Engineer: What surface does this nanobody cover on its target, a LysR family transcriptional regulator from Pseudomonadota?

Target: MENDPRLSLRLHFDSLTFGRGKADLLQAIAEEGSISAAGRRLGMSYRRAWALVEEMNRHFRAPLVESARGGAGGGGAGLTDLGRAVLGEYRALESLVRGAPQLAALRDMLARK

Starting nanobody, numbered sequentially: QVQLQESGGGVVGPGGSLRLACAFSGRTDSIFAYAWFRQTPGEERDFVAAILVSSGIISYGDFVEGRFTITRDNAKNTVNLQMNFLKPEDTADYYCAAVVWISGDDLDDYWGQGTQVTVSS

This is the structural model for those sequences.
């Protein structure tokens, strides 16, 4: 179980990089109901969270994040159907990689300590 | 490259209202968010409100509690903050900001000079 390395999966699509940071933000928005609360939970500045949302909403076929009725403290956001699908596909890729037997093989090739 | 001019600050009694305005000019096509922040001397800058350009998503700081409303007039390149039910705790310098993309993880932002709001108790 804890033989797995820390996985950092980043996908590069032309001008868009999509990795764990953006996926975690989408998940936090879905759970918190606002961009600002999601950013705080992740230790991310408001500006950074806004930038990531706008980048995603500009580079996918339709927006991933949309206005919703307010979360804690006012202002609200949630995922679109496409946003949920993008998050789901990314998490599925992470799970597939984490389940690969090649990880155990690579660990067996490391120097012993 | 982006010029910002705030207006509308002043002195008001508790429970009063003020409307702040921010005019943006210059290269506005790369802006992805307009925002208001506030700051009191010796304290950290507080997030007040933001509106995202493409999505129209609006966010407020927790302390706003439904009392403030941010609006954008695309034709005039202005962003306004209607502040109602003002409290002495709202006394601060209010700054408008525009946030732009540069590249990678780098962001740039432009700030106005600020407008003072004073709520006397």

Analyst: A mostly helical face, bordered by short strands and a glycine-rich loop. All structures and binding outcomes here are computed from predicted interfaces, not measured. Each candidate is compared with the parent, the best design so far.

Engineer: What do A35G in CDR1, S55A in CDR2 and D109M in CDR3 do?

Analyst: The starting nanobody has no reliable placement, so the old residues have no assignable contacts. Predicted affinity is lower. The candidate cannot be placed either, leaving no structural explanation, and the parent stays.

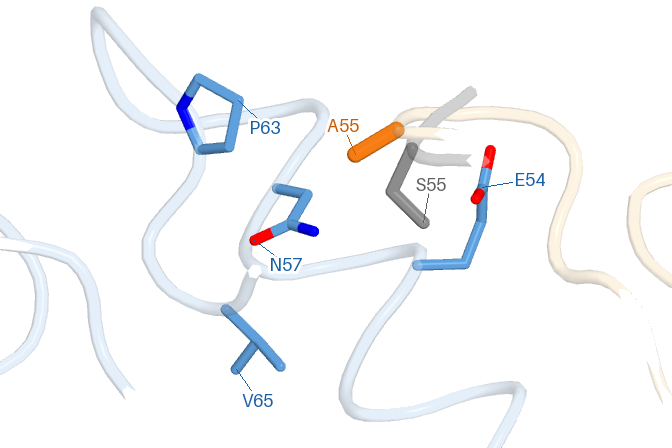
S55A near target Glu54, Asn57, Pro63 and Val65, with the old side chain gray, the new one orange and target residues blue. The close-ups each come from a single predicted structure, whose polar contacts are dashed; some don't hold up in repeat predictions, and the text doesn't count them.

Engineer: From that same unplaced parent, what about L52M in CDR2 with V99L and W101R in CDR3?

Analyst: Predicted affinity is much higher, and this becomes the parent. A defined complex appears: Met52 lies against target Val53 and Glu54, Leu99 meets target Trp50, and Arg101 forms a salt bridge with target Glu54, despite the like charge of target Arg58 nearby. Nonpolar contact plus charge pairing plausibly anchors it, though no single substitution can be credited.

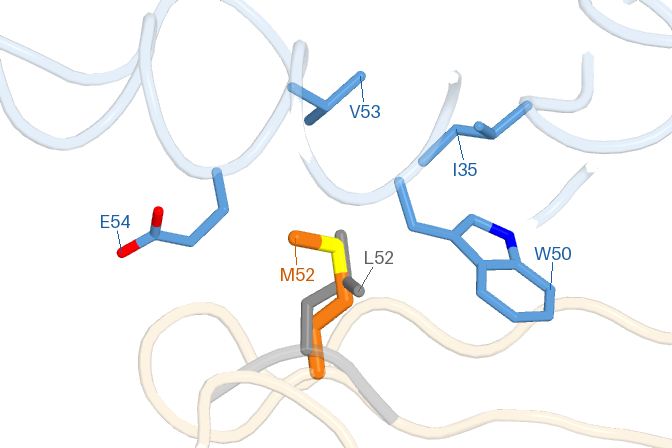
L52M beside target Ile35, Trp50, Val53 and Glu54.

Engineer: And A35W, G56Q and S59V?

Analyst: Nanobody Ala35 grazes target Trp50, Gly56 brushes target Ser67, and Ser59 lightly meets target Ile35, Ser36 and Trp50. The combination is expected to reduce affinity sharply. No dependable complex remains, perhaps because these small residues leave little room for larger ones.

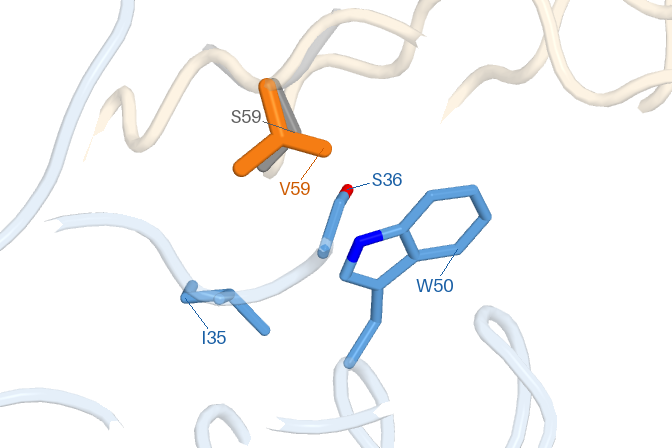
S59V laid onto the parent's pose, near target Ile35, Ser36 and Trp50.

Engineer: How do I57N, S59D and D105Q fare?

Analyst: Nanobody Ile57 rests against target Ile35, Val65 and Glu66, Ser59 makes those light contacts, and Asp105 has no consistent partner. Predicted affinity is lower. The nanobody's Asn57 hydrogen-bonds to target Asn57 and the Val65 backbone, and Asp59 to target Ser34, Ser36 and Trp50. These bonds may not repay the cost of burying polar groups and losing the isoleucine's fit.

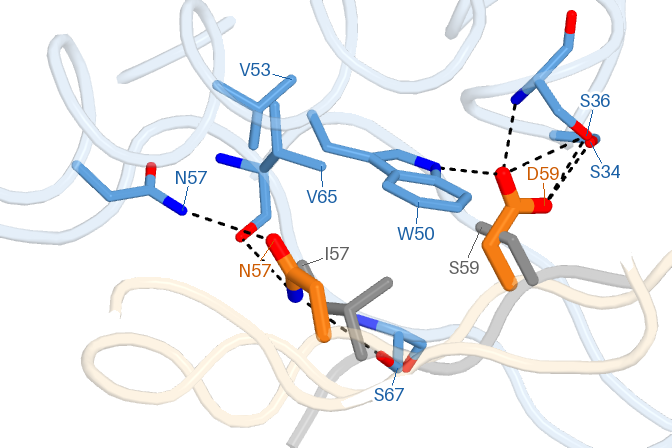
I57N and S59D among target Ser34, Ser36, Trp50, Asn57 and Val65.

Engineer: What happens with F32W, V100E and L107A?

Analyst: Phe32, in CDR1, covers target Trp50, Ala51 and Glu54. In CDR3, Val100 makes a backbone hydrogen bond to target Arg47, and Leu107 leans on that arginine. Predicted affinity is far lower, with no reliable placement. Crowding, a new charge or lost nonpolar contact could each be responsible.

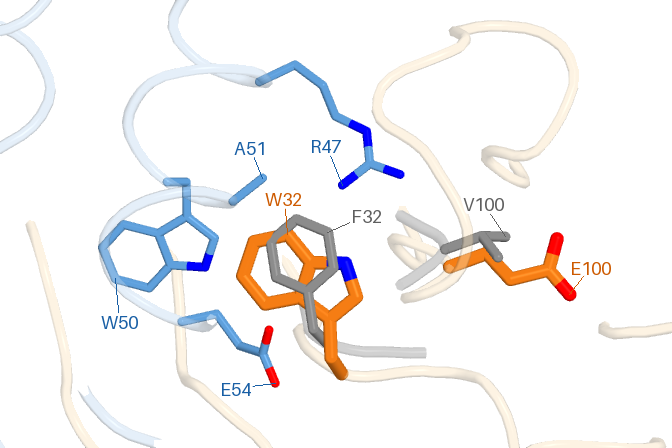
F32W and V100E near target Arg47, Trp50, Ala51 and Glu54.

Engineer: What about I58T alone?

Analyst: Nanobody Ile58 lies along target Gly74 and Gly75, and its backbone hydrogen-bonds to that of target Gly76. This substitution is expected to reduce affinity greatly, and the complex becomes uncertain. The smaller, polar threonine may support the contact with the glycine-rich loop less well.

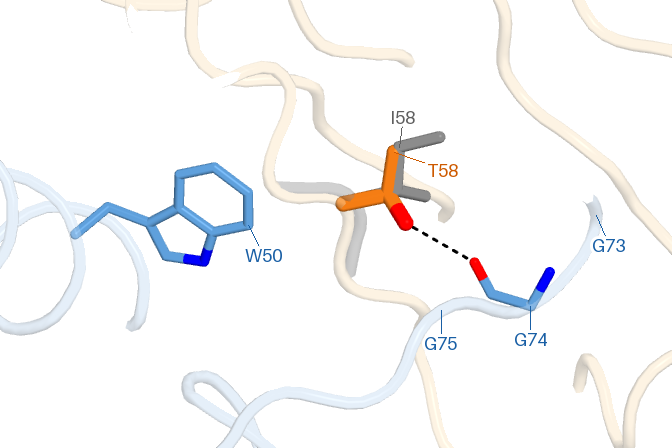
I58T beside target Gly73, Gly74 and Gly75.

Engineer: And I58V, together with S55H and V100I?

Analyst: Ile58 holds that loop, Ser55 skims target Asn57, and Val100 bonds to target Arg47. Predicted affinity comes out lower. His55 reaches target Asn57 and Pro63, and Ile100 keeps the backbone bond. Val58 still touches target Gly75, but its backbone now bonds to target Ser67. Nanobody Ile57 and Leu99 lose contact with target Ile35 and Trp50 respectively, which may outweigh the gains.

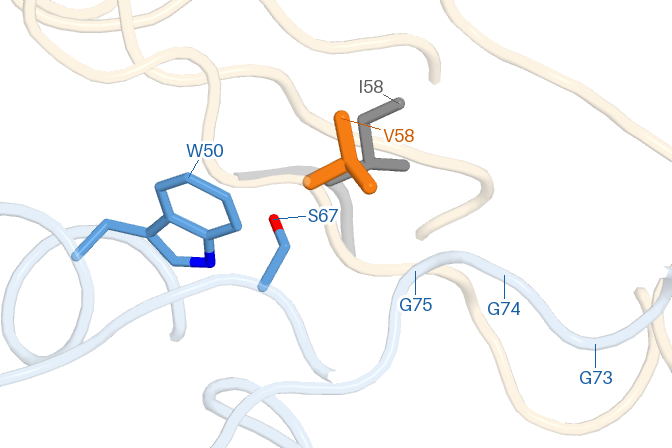
I58V near target Ser67, Gly74 and Gly75.

Engineer: What do F32Y, L99M and D105Y give?

Analyst: Phe32 and Leu99 both touch target Trp50, with Phe32 also on target Ala51 and Glu54, while Asp105 is unengaged. The set is expected to reduce affinity. Tyr32 keeps the ring's contacts, but neither Met99 nor Tyr105 finds a lasting partner, and Val100 loses its bond to target Arg47. A looser CDR3 is a plausible cause.

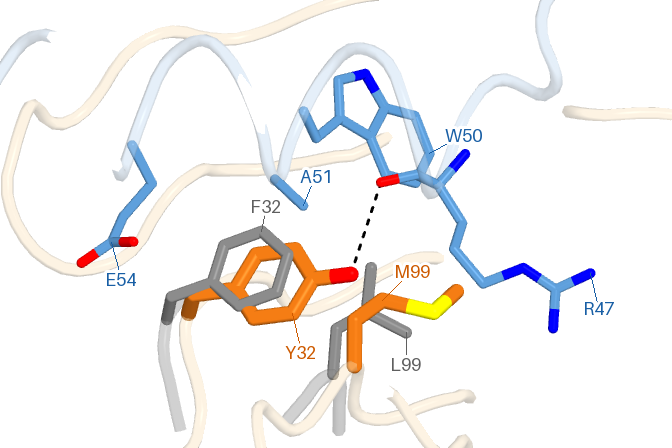
F32Y and L99M near target Arg47, Trp50, Ala51 and Glu54.

Engineer: How about G56L, I57L and S59F in CDR2?

Analyst: Gly56 and Ser59 touch the target only lightly, while Ile57 sits against target Ile35, Val65 and Glu66. Predicted affinity is lower. The nanobody shifts: Phe59 takes over that patch, Leu57 moves to target Pro63, and Leu56 makes no stable contact. The ring seems to displace its neighbors, and the backbone bond to target Gly76 passes from nanobody Ile58 to Tyr60.

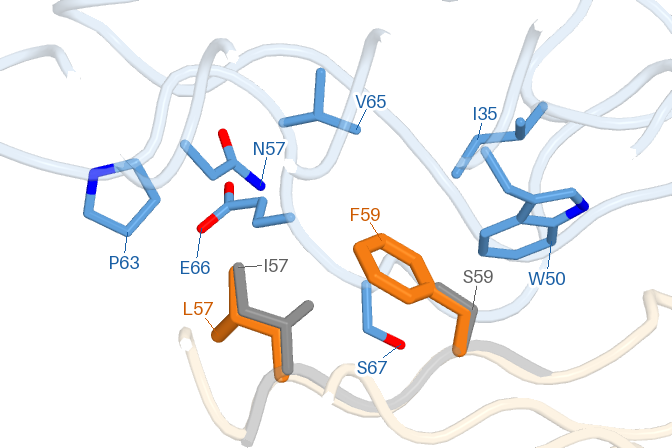
S59F and I57L near target Ile35, Trp50, Pro63 and Val65, with the parent laid onto the new pose.

Engineer: What does D109E do?

Analyst: Asp109, in CDR3, touches target Arg47 and forms a salt bridge with it. The substitution is expected to enhance affinity, and the candidate becomes the parent. Glu109 keeps the bridge and adds a hydrogen bond to target Tyr46, probably through its longer reach. Nanobody Ala35 also meets that tyrosine, and Leu99 moves from target Trp50 to Tyr46 and Arg47.

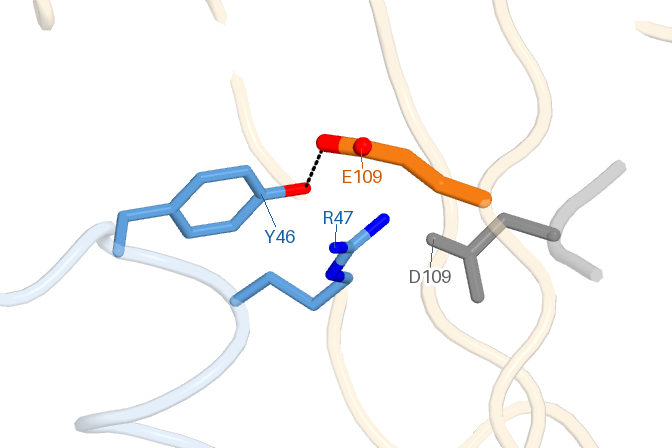
D109E beside target Tyr46 and Arg47.

Engineer: On that parent, what about F32M, A35G and M52L?

Analyst: Phe32 contacts target Ala51 and Glu54, Ala35 touches target Tyr46, and Met52 now spans target Trp50, Val53 and Glu54. Predicted affinity is much lower, and no trustworthy complex emerges. Each substitution reshapes a nonpolar contact, so any of them could contribute.

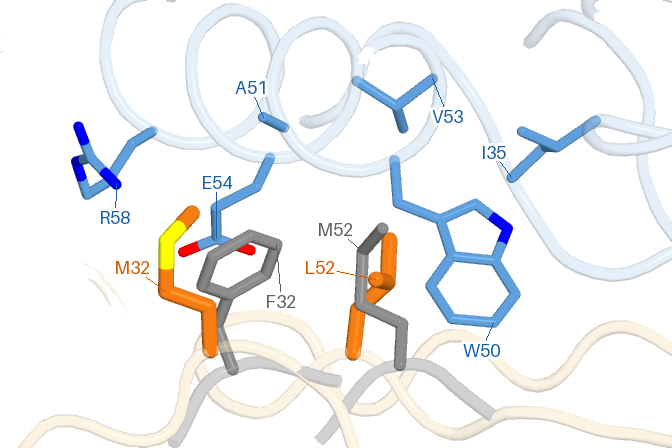
M52L and F32M near target Trp50, Ala51, Val53 and Glu54.

Engineer: And D105W?

Analyst: Asp105, in CDR3, sits near the like charge of target Glu55. Replacing it with tryptophan is expected to reduce affinity substantially. Trp105 removes that repulsion and touches target Ser15, while nanobody Ile58 and Tyr60 lose contacts with the glycine-rich loop. These changes do not clearly explain so large a drop.

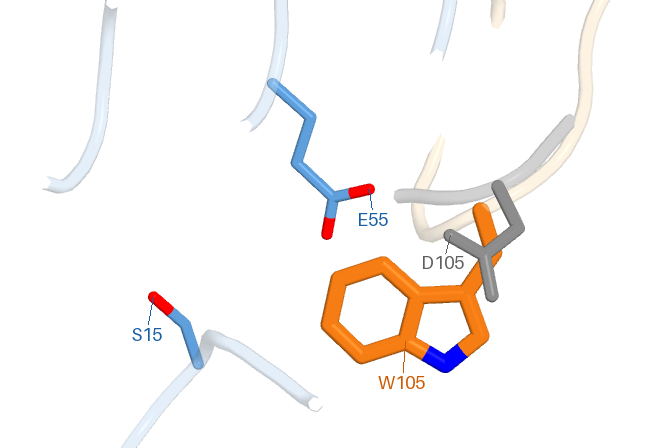
D105W near target Ser15 and Glu55.

Engineer: How does M52F compare?

Analyst: Met52 fits against target Trp50, Val53 and Glu54. With phenylalanine, predicted affinity is far lower and the nanobody has no reliable position. A rigid ring probably cannot follow this surface as the flexible, unbranched methionine does.

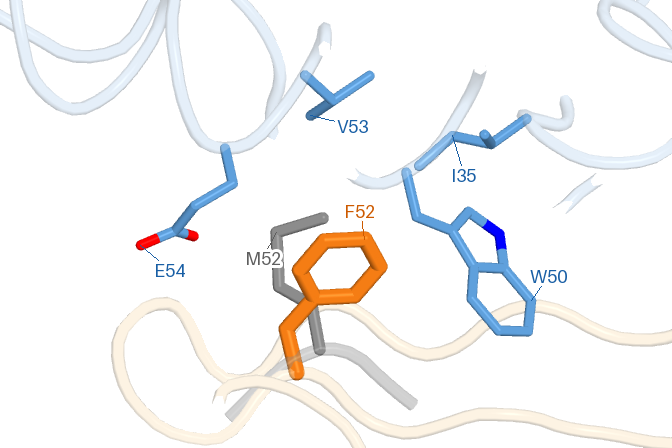
M52F beside target Trp50, Val53 and Glu54.

Engineer: What about M52A with I58F and L99I?

Analyst: Met52 occupies that same site, Ile58 lines the target's glycine-rich loop, and Leu99 contacts target Tyr46 and Arg47. Together they are expected to reduce affinity greatly. Placement becomes uncertain, suggesting that shape matters at these positions as well as hydrophobicity, although the effects cannot be separated.

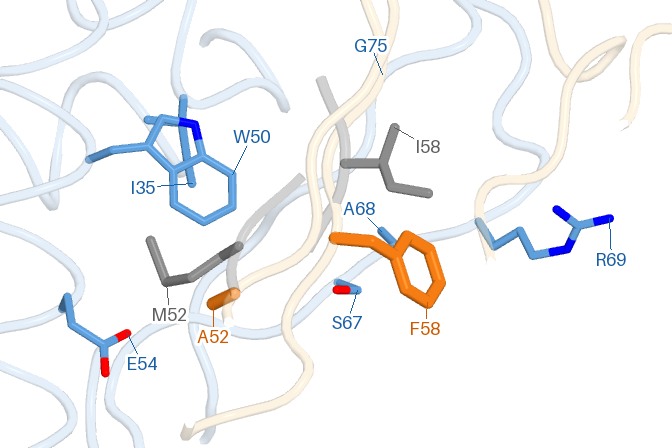
I58F and M52A near target Trp50, Glu54, Ser67 and Gly75.

Engineer: And F32H, G56P and I57Y?

Analyst: Phe32 meets target Ala51 and Glu54, Gly56 grazes target Ser67, and Ile57 contacts target Ile35, Val65 and Glu66. Predicted affinity is again much lower, without a credible complex. Proline might distort CDR2, tyrosine might crowd its site, and histidine is more polar than the ring it replaces.

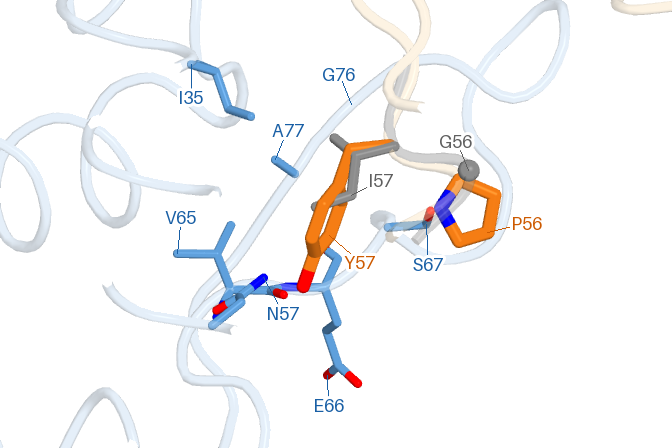
I57Y and G56P laid onto the parent's pose, near target Ile35, Val65, Glu66 and Ser67.

Engineer: What comes of I58T, L99G and R101W?

Analyst: Ile58 holds the glycine-rich loop and Leu99 touches target Tyr46 and Arg47. Arg101 pairs with target Glu54 and hydrogen-bonds to the backbone of target Ala51. This candidate is expected to reduce affinity sharply, and it cannot be placed reliably. Removing the leucine and the salt bridge may hurt, but I58T alone already has a large effect in an earlier parent.

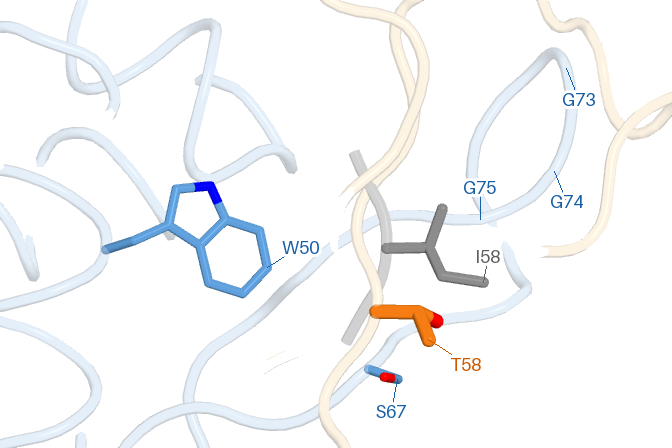
I58T near target Ser67, Gly73, Gly74 and Gly75.

Engineer: What does G104E do?

Analyst: Gly104, in CDR3, has no consistent contact with the target. Predicted affinity is higher, making this the parent. Glu104 forms a salt bridge with target Arg58, which apparently outweighs its closeness to target Glu55. Nanobody Asp105 no longer sits near that glutamate, and Leu107 gains a backbone hydrogen bond to target Arg47.

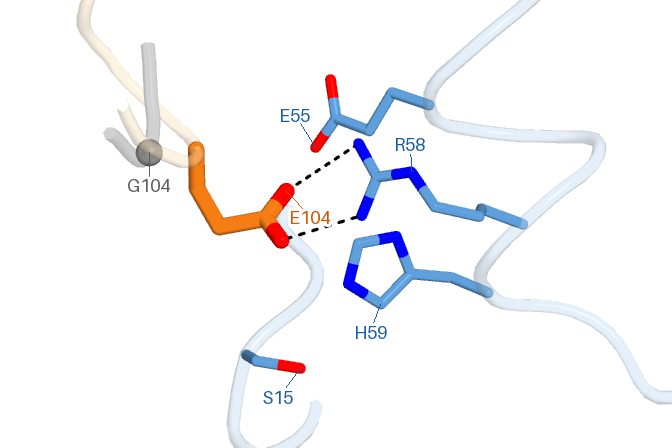
G104E near target Glu55, Arg58 and His59.

Engineer: How do S30G, G56R and I58T fare here?

Analyst: Ser30, in CDR1, has no regular partner, Gly56 brushes target Ser67, and Ile58 now engages only through its backbone bond to target Gly76. Predicted affinity is lower. Gly30 stays unengaged, Arg56 still just brushes that serine, and Thr58 keeps the bond, so the contacts do not explain the decline.

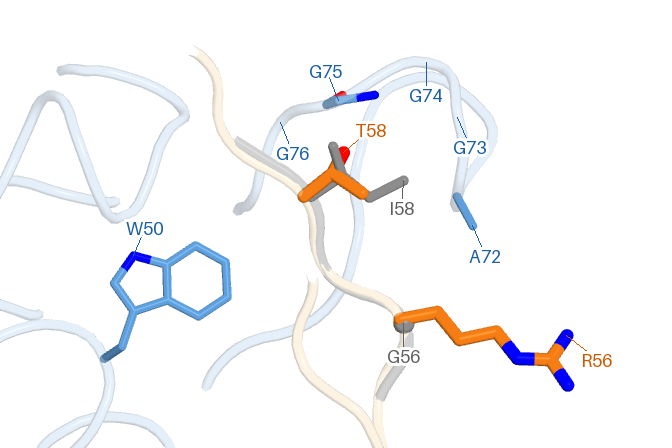
I58T and G56R near target Gly73, Gly74, Gly75 and Gly76.

Engineer: And E109D?

Analyst: Glu109 hydrogen-bonds to target Tyr46 and pairs with target Arg47. Shortening it is expected to reduce affinity greatly. Asp109 keeps the salt bridge but loses the tyrosine bond. Nanobody Ala35 also leaves that tyrosine, and Ser59 loses its bonds to target Ser34 and Ile35. This supports the inference that reach matters here, beyond charge.

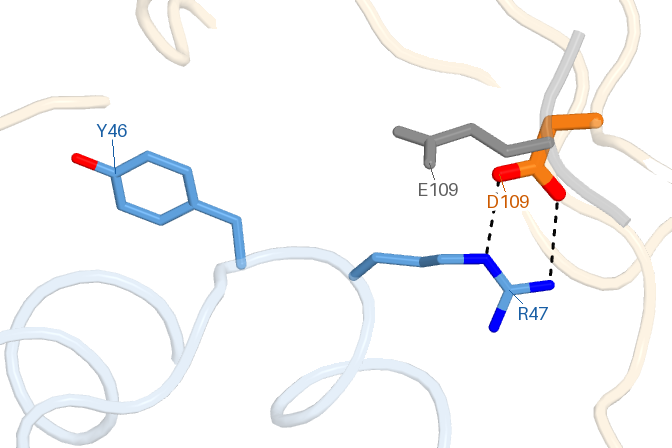
E109D beside target Tyr46 and Arg47.

Engineer: Which design is best overall?

Analyst: The one carrying L52M, V99L, W101R, G104E and D109E. Its predicted affinity is much higher than the starting nanobody's, though its modelled interface is only moderately confident.

Final nanobody: QVQLQESGGGVVGPGGSLRLACAFSGRTDSIFAYAWFRQTPGEERDFVAAIMVSSGIISYGDFVEGRFTITRDNAKNTVNLQMNFLKPEDTADYYCAALVRISEDDLDEYWGQGTQVTVSS

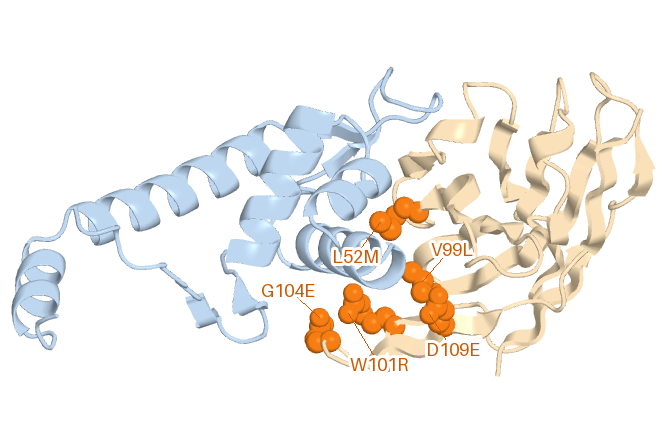
The whole final complex, with the target pale blue, the nanobody pale orange and side chains that differ from the start as orange spheres.

Engineer: So what does this target want from a binder?

Analyst: The predictions favor closely fitted nonpolar side chains along the helix bearing target Trp50: flexible Met52 against it, the Phe32 ring alongside, and Leu99 by target Tyr46 and Arg47. In CDR2, they favor Ile57 against target Ile35, Val65 and Glu66, Ile58 beside the glycine-rich loop, and a small Ser59 hydrogen-bonding around target Ser34 to Ser36.

They also favor complementary charges with enough reach: Arg101 for target Glu54, Glu104 for target Arg58, and Glu109 for target Arg47 and Tyr46. Framework Asp62 adds a salt bridge to target Arg40.

Single substitutions argue against phenylalanine at nanobody position 52, threonine at 58, tryptophan at 105 and aspartate at 109. Combined ones suggest, less firmly, avoiding added bulk at 35, 56 and 59, or a polar residue at 57, even when the model shows new contacts.